# Nanobody mutants against a DUF4817 domain-containing protein

The target was a DUF4817 domain-containing protein from Trichonephila clavipes.

Target sequence: MAEYTNADKADMILAYGATDCNGRAAQRLYAERHPIRRTPAHTMFARLHQQLCETGSFRRQHVIEIGRHVPN

Starting nanobody, numbered sequentially along the chain: QVQLVESGGGLVQAGGSLRLSCAASGSDSSYKVMGWYRQAPGKQRELVAAIISGSLILYADSVKGRFTLSRDNAKNTVYLQMNSLKPEDTAVYYCNVDNLIRYWGQGTQVTVSS

Co-folded model of the target and the binder:
């Protein structure tokens, strides 16, 4: 199963920035720019932006999960 | 209408440094996203670095720690400081402005020899 790649997440953040940090507008712009890709929920754009601001990374903090959370 | 003027590319030995600059001009004075992409022969254009909403900076994993993006808001100019260059960094580097309409520079060649 494909998770979003870091390249996909970067494109999501770029769409979020281009739409003045508007999640619904970013979702529509992302889908328009990348029609073949799976478009995330509009709330993911704000979450990725917040995660990048807090950590400088797209990764979750993972020490306790040792590589992944339990289910898909 | 936005015009982008790129400079700073060239030939450099591995381990060396280059500084790219891109000045944006035109009737649009507010740019939501500014940054750099690159494209090596036979490859797709890929993000290198972008400054988002004027303050947040996103880097490709392959350049993080080696490249630094900065912006001079008074001049609408972004700079890409490229240190510790590798042959893999060889590409045409394109300045990008995204204000819902994407604008691209003509590109500047960066060649890193071993």
């Amino acid at each position: 199963m494909a998770e979003y790649t870091n390249a996909d997440k970067a494109d999501m953040i770029l769409a979020y920035g281009a739409t003045d940090c508007n999640g619904r507008a970013a979702q529509r712009l992302y889908a328009e720019r990348h029609p073949i890709r799976r478009t995330p929920a509009h709330t993911m754009f704000a979450r990725l932006h917040q995660q990048l601001c807090e950590t400088g990374s797209f990764r979750r903090q993972h020490v306790i999960e040792i590589g992944r959370h339990v289910p898909n | 209408q936005v015009q982008l003027v790129e400079s700073g590319g060239g030939l450099v030995q591995a381990g060396g440094s280059l500084r790219l600059s891109c000045a944006a001009s035109g009737s649009d004075s507010s740019y939501k996203v500014m940054g750099w992409y690159r494209q090596a022969p036979g490859k797709q254009r890929e993000l290198v670095a972008a400054i988002i909403s004027g303050s947040l900076i996103l880097y490709a994993d392959s350049v993080k720690g080696r490249f630094t993006l900065s912006r001079d808001n008074a001049k609408n100019t972004v700079y890409l400081q490229m240190n510790s260059l590798k042959p893999e960094d060889t590409a045409v580097y394109y300045c990008n402005v995204d204000n819902l309409i994407r604008y691209w520079g003509q590109g500047t060649q960066v060649t890193v020899s071993s």

All structures and binding effects described here were computed, not measured.

## Arg102 to Tyr

Changing binder Arg102 to Tyr in CDR3 left predicted binding about the same. Arginine had rested against target Arg33 despite their like charges, whereas tyrosine both packed there and formed a hydrogen bond. The apparently better pairing brought no clear gain, and the starting design was kept.

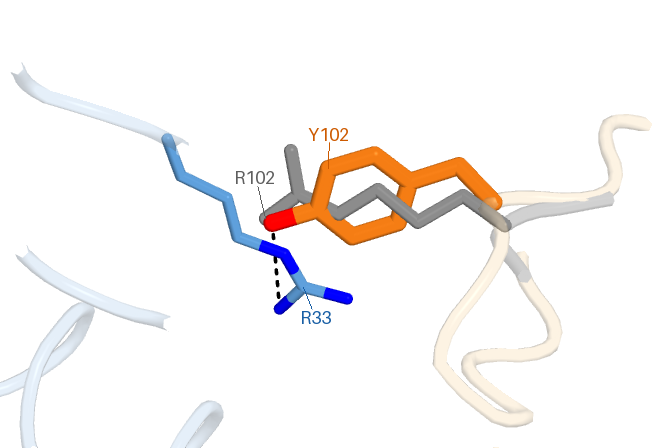
Arg102 to Tyr beside target Arg33, with the old side chain in gray, the new one in orange and target residues in blue. Throughout, dashed lines are the polar contacts of just the one model drawn; the discussion ignores those that don't recur across predictions.

## Ser53 to Asp

Binder Ser53 to Asp, in CDR2, was also predicted to make little difference. Serine had no consistent target contact, and aspartate only grazed target Cys21 in a shifted pose. The change was not retained.

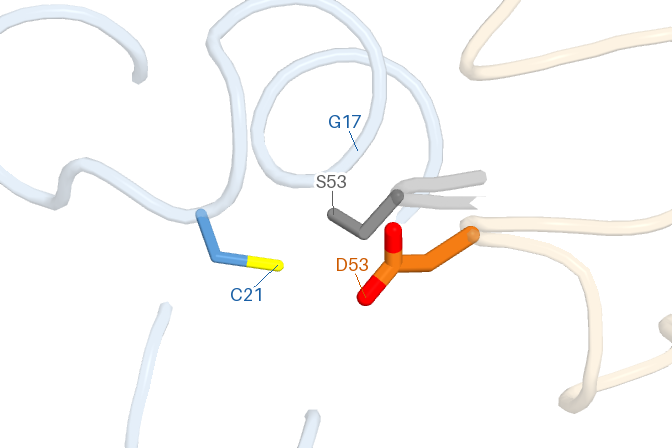
Ser53 to Asp with target Gly17 and Cys21.

## Leu100 to Gly

Binder Leu100 to Gly, in CDR3, was predicted to strengthen binding. Leucine had packed against target Thr19, while glycine formed a backbone hydrogen bond to target Arg33. Removing the side chain probably let the loop settle closer, although binder Lys32 lost its salt bridge to target Asp20. This mutant became the best design so far.

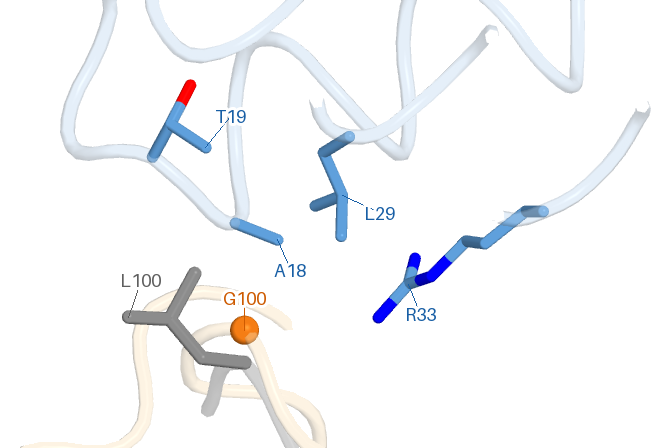
Leu100 to Gly with target Ala18, Thr19, Leu29 and Arg33.

## Leu56 to Asn, Leu58 to Val and Gly100 to Met

Changing binder Leu56 to Asn, Leu58 to Val and Gly100 to Met was expected to hurt. Asn56 kept the packing on target Leu52 and Cys53 and added a hydrogen bond to His49. Val58 still met target Ala10 but exchanged Phe58 for Ile13. Met100 lay against target Thr19 and preserved the backbone bond to Arg33. These contacts did not explain the decline, and the mutant was dropped.

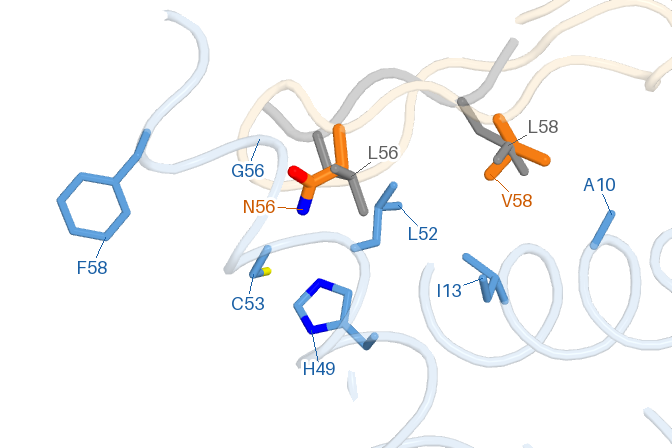
Leu58 to Val and Leu56 to Asn with target Ala10, Ile13, His49, Leu52, Cys53 and Phe58.

## Ser53 to Gln, Ile101 to Phe and Arg102 to Gln

The mutant combining binder Ser53 to Gln, Ile101 to Phe and Arg102 to Gln was superior by the score. Where serine had only skimmed the surface, the longer Gln53 hydrogen-bonded to target Asp20 and the backbone of Gly17. Gln102 packed on target Arg33 without arginine's like charge, while Phe101 lost isoleucine's faint contact with that residue. Binder Lys32 also regained its salt bridge. No single change could be credited, and all three were carried forward in the best design so far.

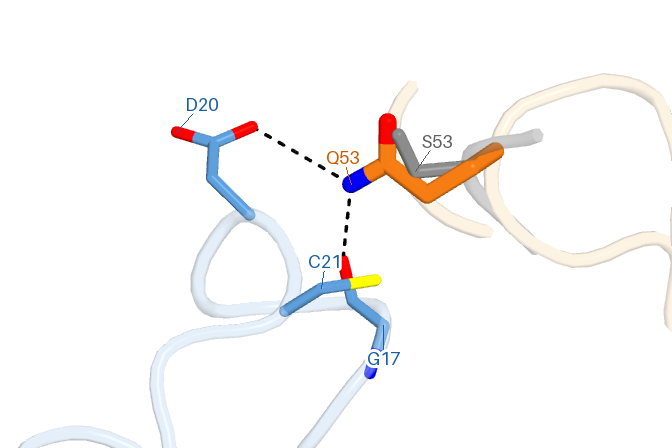
Ser53 to Gln with target Gly17, Asp20 and Cys21.

## Gly100 to Asp

Binder Gly100 to Asp was predicted to weaken binding greatly. Glycine's backbone had been hydrogen-bonded to target Arg33 and the backbone of Ala18, but the mutant could not be placed reliably. Even a charge complementary to Arg33 apparently could not offset adding a side chain here, so glycine stayed.

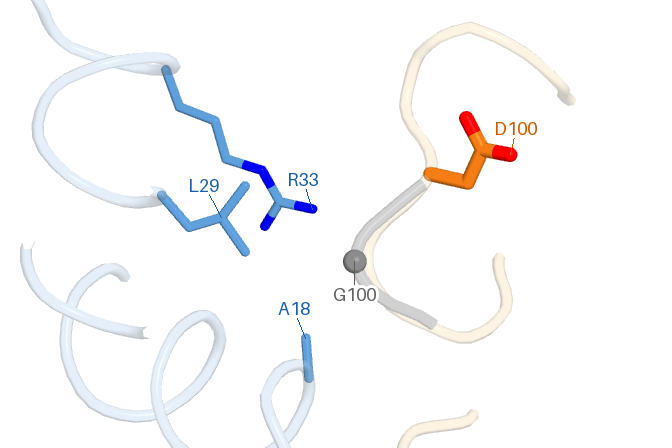
Gly100 to Asp, laid onto the earlier design's pose, with target Ala18, Leu29 and Arg33.

## Ile52 to Val

Shortening binder Ile52 to Val in CDR2 was expected to help. Isoleucine had contacted target Ile13 and Leu14, and valine kept only Ile13. The pose shifted, and binder Gln53 gained packing against target Gly17, suggesting that the smaller branched side chain let the loop sit more snugly on the helix. This became the best design so far.

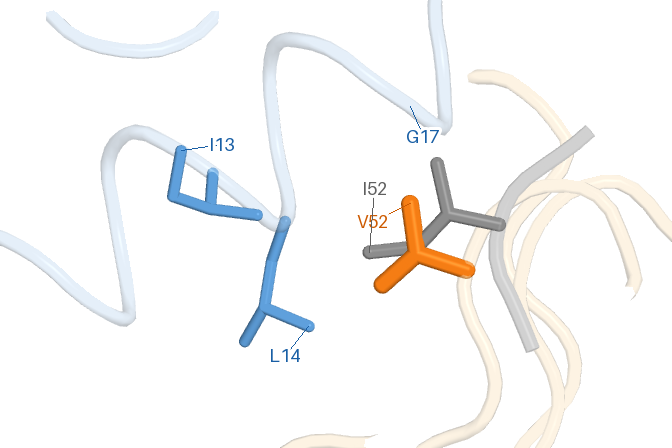
Ile52 to Val with target Ile13, Leu14 and Gly17.

## Ala50 to Val

Binder Ala50 to Val, in CDR2, was far inferior by the score. Alanine had only brushed target Leu14, whereas valine packed against it. The pose moved, bringing binder Gln53 onto target Cys21 and binder Tyr59 onto target Val63. Despite these new contacts, the added bulk probably displaced the binder from a better fit, and alanine was kept.

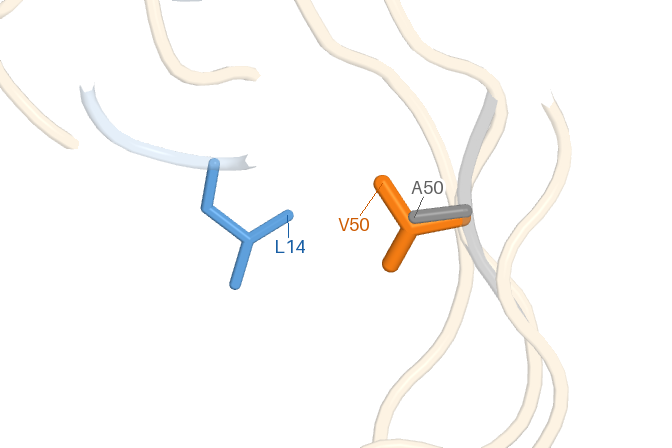
Ala50 to Val, with the old binder laid onto the new pose, beside target Leu14.

## Val52 to Ala

Trimming binder Val52 to Ala was expected to hurt badly. Alanine lost the packing on target Ile13 and only grazed Gly17. Binder Leu56 gained target His49, but binder Gln53, Leu58 and Gly100 lost contacts with target Gly17, Ala10 and Ala18, respectively. Valine was retained, seemingly large enough to reach Ile13 without the crowding of isoleucine.

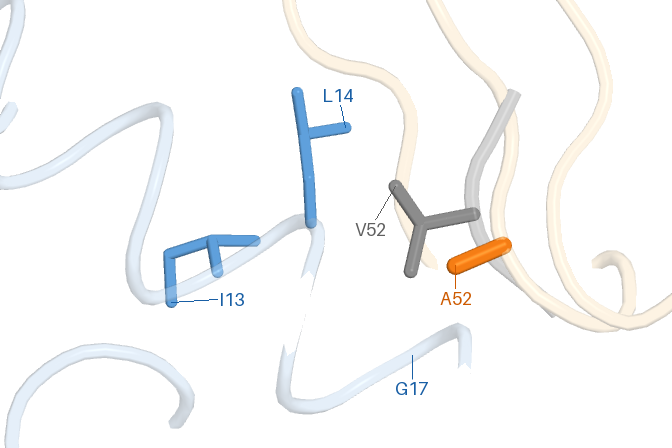
Val52 to Ala with target Ile13, Leu14 and Gly17.

## Ser55 to Tyr, Leu56 to Ile and Tyr59 to Met

Together, binder Ser55 to Tyr, Leu56 to Ile and Tyr59 to Met were predicted to weaken binding. Tyr55 replaced serine's backbone pairing with target His69 by a hydrogen bond to His49. Ile56 also met target His49, giving up Leu52, Cys53 and Ile66, while Met59 remained peripheral. Binder Leu47 came off target Leu14. The lost nonpolar packing and backbone pairing may both have mattered, and none of the changes was kept.

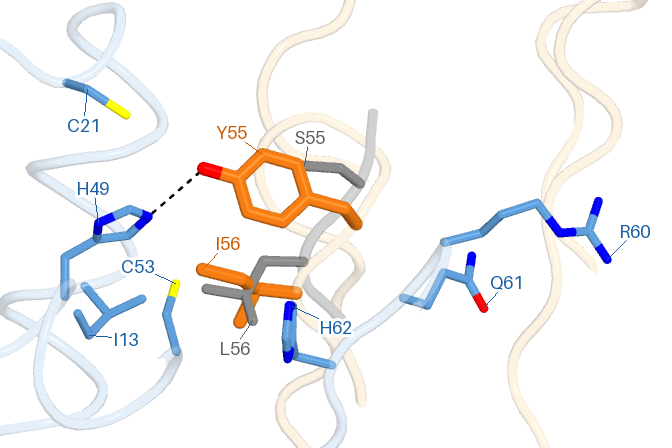
Leu56 to Ile and Ser55 to Tyr with target Ile13, Cys21, His49, Cys53 and Arg60 to His62.

## Ile51 to Leu, Gly54 to Ala and Leu56 to Phe

Binder Ile51 to Leu, Gly54 to Ala and Leu56 to Phe, all in CDR2, gave a mutant inferior by the score. Ile51 had packed on target His69 and Gly54 had grazed it, but neither replacement held a contact. In the shifted pose, Phe56 lay against target Ile13, His49, Leu52 and Cys53 but not Ile66. Broader helix contact apparently did not compensate for losses along the target loop, and the mutant was set aside.

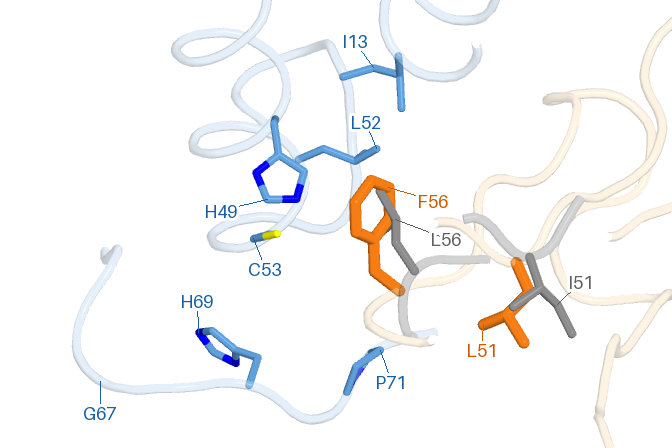
Leu56 to Phe and Ile51 to Leu with target Ile13, His49, Leu52, Cys53 and His69.

## Lys32 to Arg, Ile51 to Leu and Tyr59 to His

Changing binder Lys32 to Arg, Ile51 to Leu and Tyr59 to His was expected to hurt. Arg32, in CDR1, still packed on target Ala18 and Asp20, but traded the Asp20 salt bridge for a hydrogen bond to the Ala18 backbone. Leu51 again lost target His69, His59 lacked tyrosine's light contacts, and the pose shifted. Conserving the charge had not conserved the salt bridge, though the cost could not be assigned to one change. All were discarded.

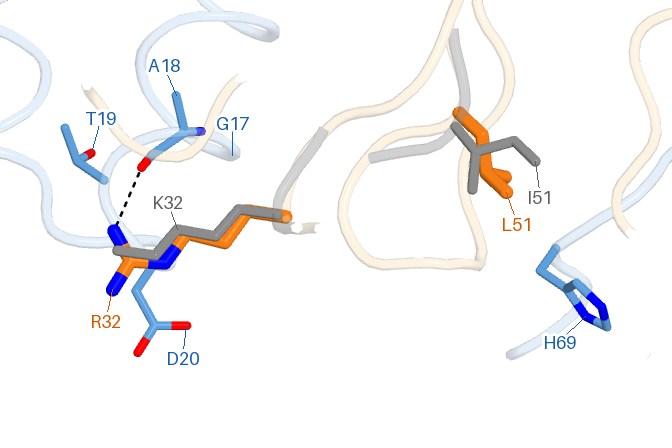
Lys32 to Arg and Ile51 to Leu with target Ala18, Asp20 and His69.

## Ile57 to Met, Asp98 to Pro and Asn99 to Gly

A large loss of binding was predicted for binder Ile57 to Met, Asp98 to Pro and Asn99 to Gly. Ile57 had paired backbones with target Gly67 and packed on His69, Asp98 had formed a salt bridge with target Arg33, and Asn99 had grazed target Ala18. No dependable pose emerged, and the mutant was dropped. Proline necessarily removed the salt bridge and, with the adjacent glycine, may have reshaped CDR3.

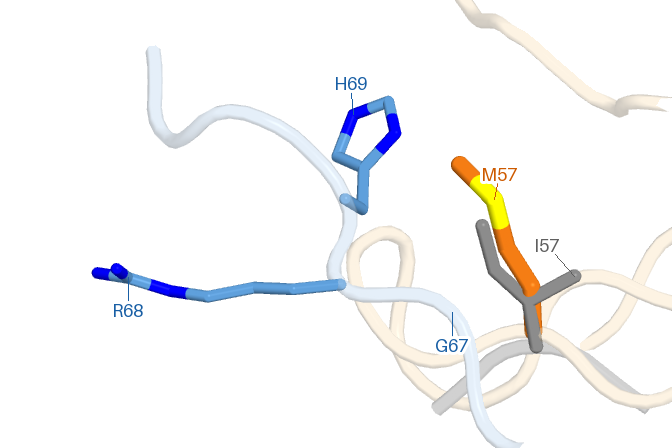
Ile57 to Met, laid onto the earlier design's pose, with target Gly67, Arg68 and His69.

## Asp98 to Tyr

On its own, binder Asp98 to Tyr was far inferior by the score. Tyrosine still packed on target Ala18 but could not form the salt bridge with Arg33. As the pose shifted, binder Gly100 lost both backbone hydrogen bonds and binder Val33 left target Gly17. The small acidic side chain therefore appeared to anchor CDR3, and it was retained.

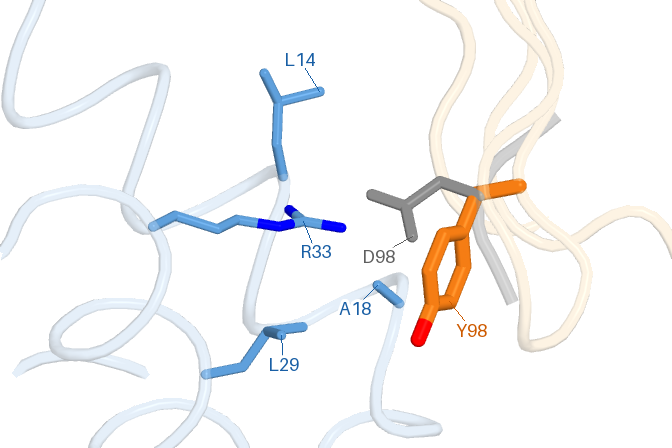
Asp98 to Tyr with target Leu14, Ala18, Leu29 and Arg33.

## Gly100 to Leu

Reverting binder Gly100 to Leu was predicted to weaken binding sharply. Leucine packed on target Ala18 and Thr19, but the backbone bonds to Ala18 and Arg33 disappeared. Close approach of the main chain seemed worth more than the added nonpolar contact, so glycine remained.

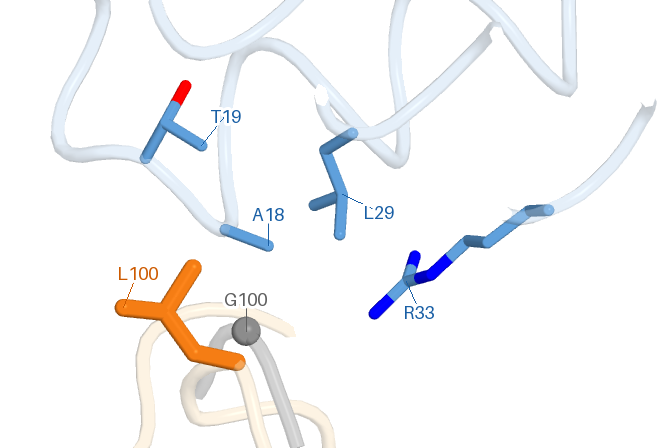
Gly100 to Leu with target Ala18, Thr19, Leu29 and Arg33.

## Leu56 to Phe

Binder Leu56 to Phe alone was expected to hurt. Leucine had nestled against target Leu52, Cys53 and Ile66, whereas phenylalanine met only His49 in a shifted pose. The rigid ring probably fitted less well between the target's helix and loop, and leucine was kept.

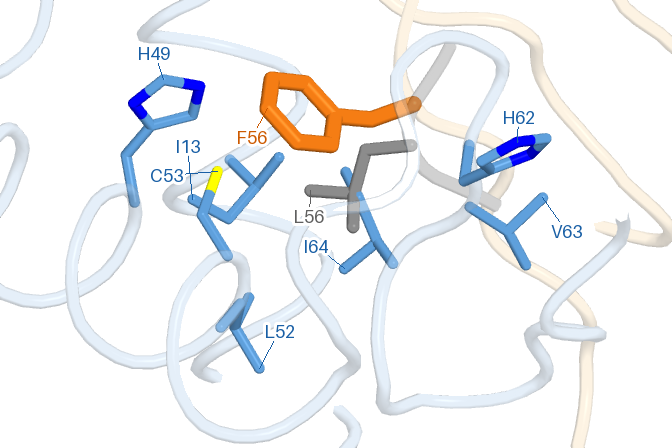
Leu56 to Phe with target Ile13, His49, Leu52, Cys53 and His62 to Ile64.

## Ser55 to Gly, Asp98 to Glu and Gly100 to Leu

The combination of binder Ser55 to Gly, Asp98 to Glu and Gly100 to Leu was far inferior by the score. The original residues had bonded to target His69, Arg33 and Ala18, but the mutant had no trustworthy placement and was not kept. Since Leu100 alone had carried a large predicted penalty, the result did not show whether Glu98 or Gly55 was tolerated.

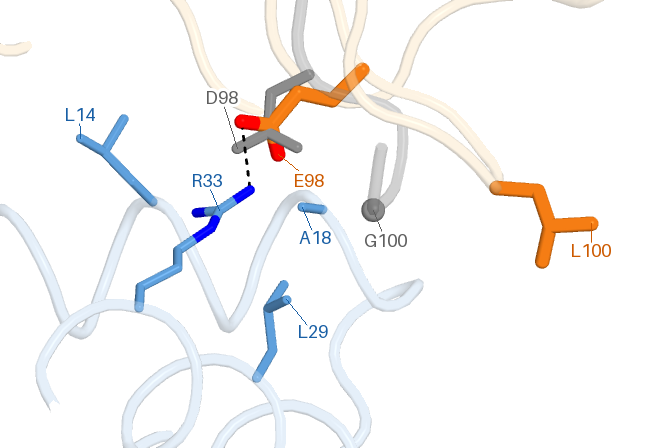
Asp98 to Glu and Gly100 to Leu with target Leu14, Ala18, Leu29 and Arg33.

## Leu56 to Phe, Ile57 to Gln and Tyr59 to Asp

Binder Leu56 to Phe, Ile57 to Gln and Tyr59 to Asp were together predicted to weaken binding severely. The pose moved, and Phe56 kept target Leu52 and Cys53 but lost Ile66. Gln57 lost the backbone pairing and packing at target Gly67 and His69, while Asp59 only skimmed target Arg59 to His62. The decline exceeded that of Phe56 alone, plausibly because CDR2 had lost more of its hold on the target loop. The mutant was discarded.

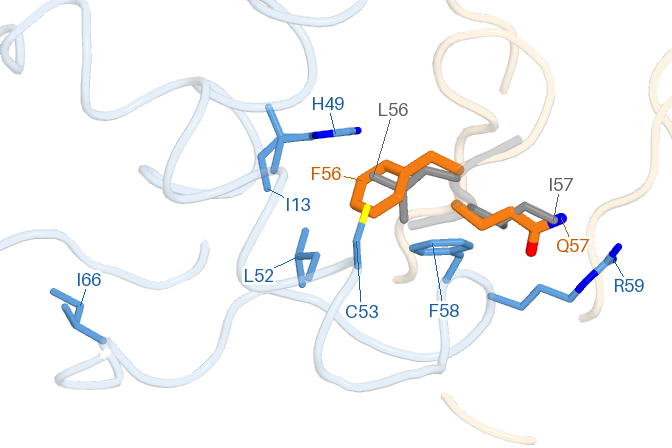
Leu56 to Phe and Ile57 to Gln with target Ile13, His49, Leu52, Cys53, Phe58, Arg59 and Ile66.

## Leu56 to Gln, Asn99 to Asp and Gly100 to Gln

Changing binder Leu56 to Gln, Asn99 to Asp and Gly100 to Gln was expected to hurt greatly. The mutant yielded no reliable pose and was not retained. It put a polar group where leucine had met target Leu52, Cys53 and Ile66, a charge near target Ala18, and a side chain where glycine had approached target Arg33. Their separate effects could not be resolved.

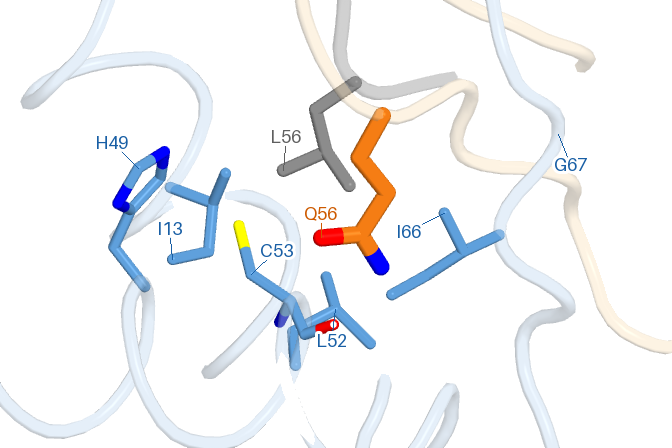
Leu56 to Gln, laid onto the earlier design's pose, with target Ile13, His49, Leu52, Cys53, Ile66 and Gly67.

## The final design and the target's preferences

The best design overall carried Ile52 to Val, Ser53 to Gln, Leu100 to Gly, Ile101 to Phe and Arg102 to Gln. It was far superior to the start by the score, with a confidently predicted interface.

Final sequence: QVQLVESGGGLVQAGGSLRLSCAASGSDSSYKVMGWYRQAPGKQRELVAAIVQGSLILYADSVKGRFTLSRDNAKNTVYLQMNSLKPEDTAVYYCNVDNGFQYWGQGTQVTVSS

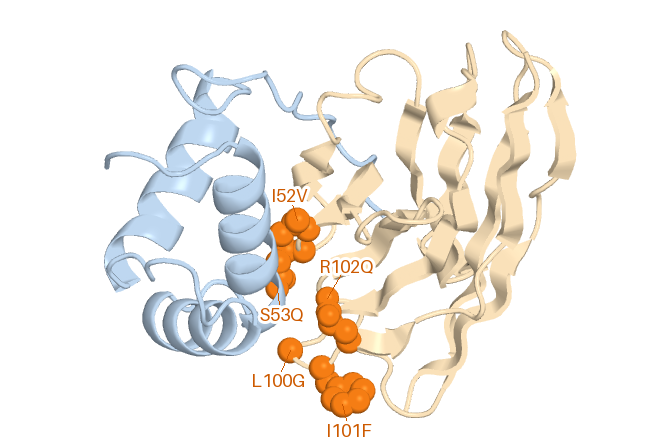
The final complex, with the target in pale blue, the binder in pale orange and side chains that differ from the start as orange spheres.

Around target Ala18 and Arg33, the predictions favored binder Asp98 for its salt bridge and Gly100 for its backbone hydrogen bonds. Near target Asp20, the favored design used a Lys32 salt bridge and Gln53 hydrogen bonds, although neither residue was tested alone.

Along the target helix bearing Ala10, Ile13 and Leu14, the predictions favored closely sized nonpolar residues: a small Ala50 and a medium, branched Val52, flanked by Leu47 and Leu58. Binder Leu56 suited the patch of target Leu52, Cys53 and Ile66. The target loop at Gly67 and His69 was held by the backbones of binder Ser55 and Ile57 and the packing of Ile51 and Ile57, positions changed only in combinations.

The predictions argued against adding a side chain at binder position 100, replacing the acid at 98 with a bulky neutral residue, enlarging 50, shrinking 52 to alanine or placing an aromatic ring at 56.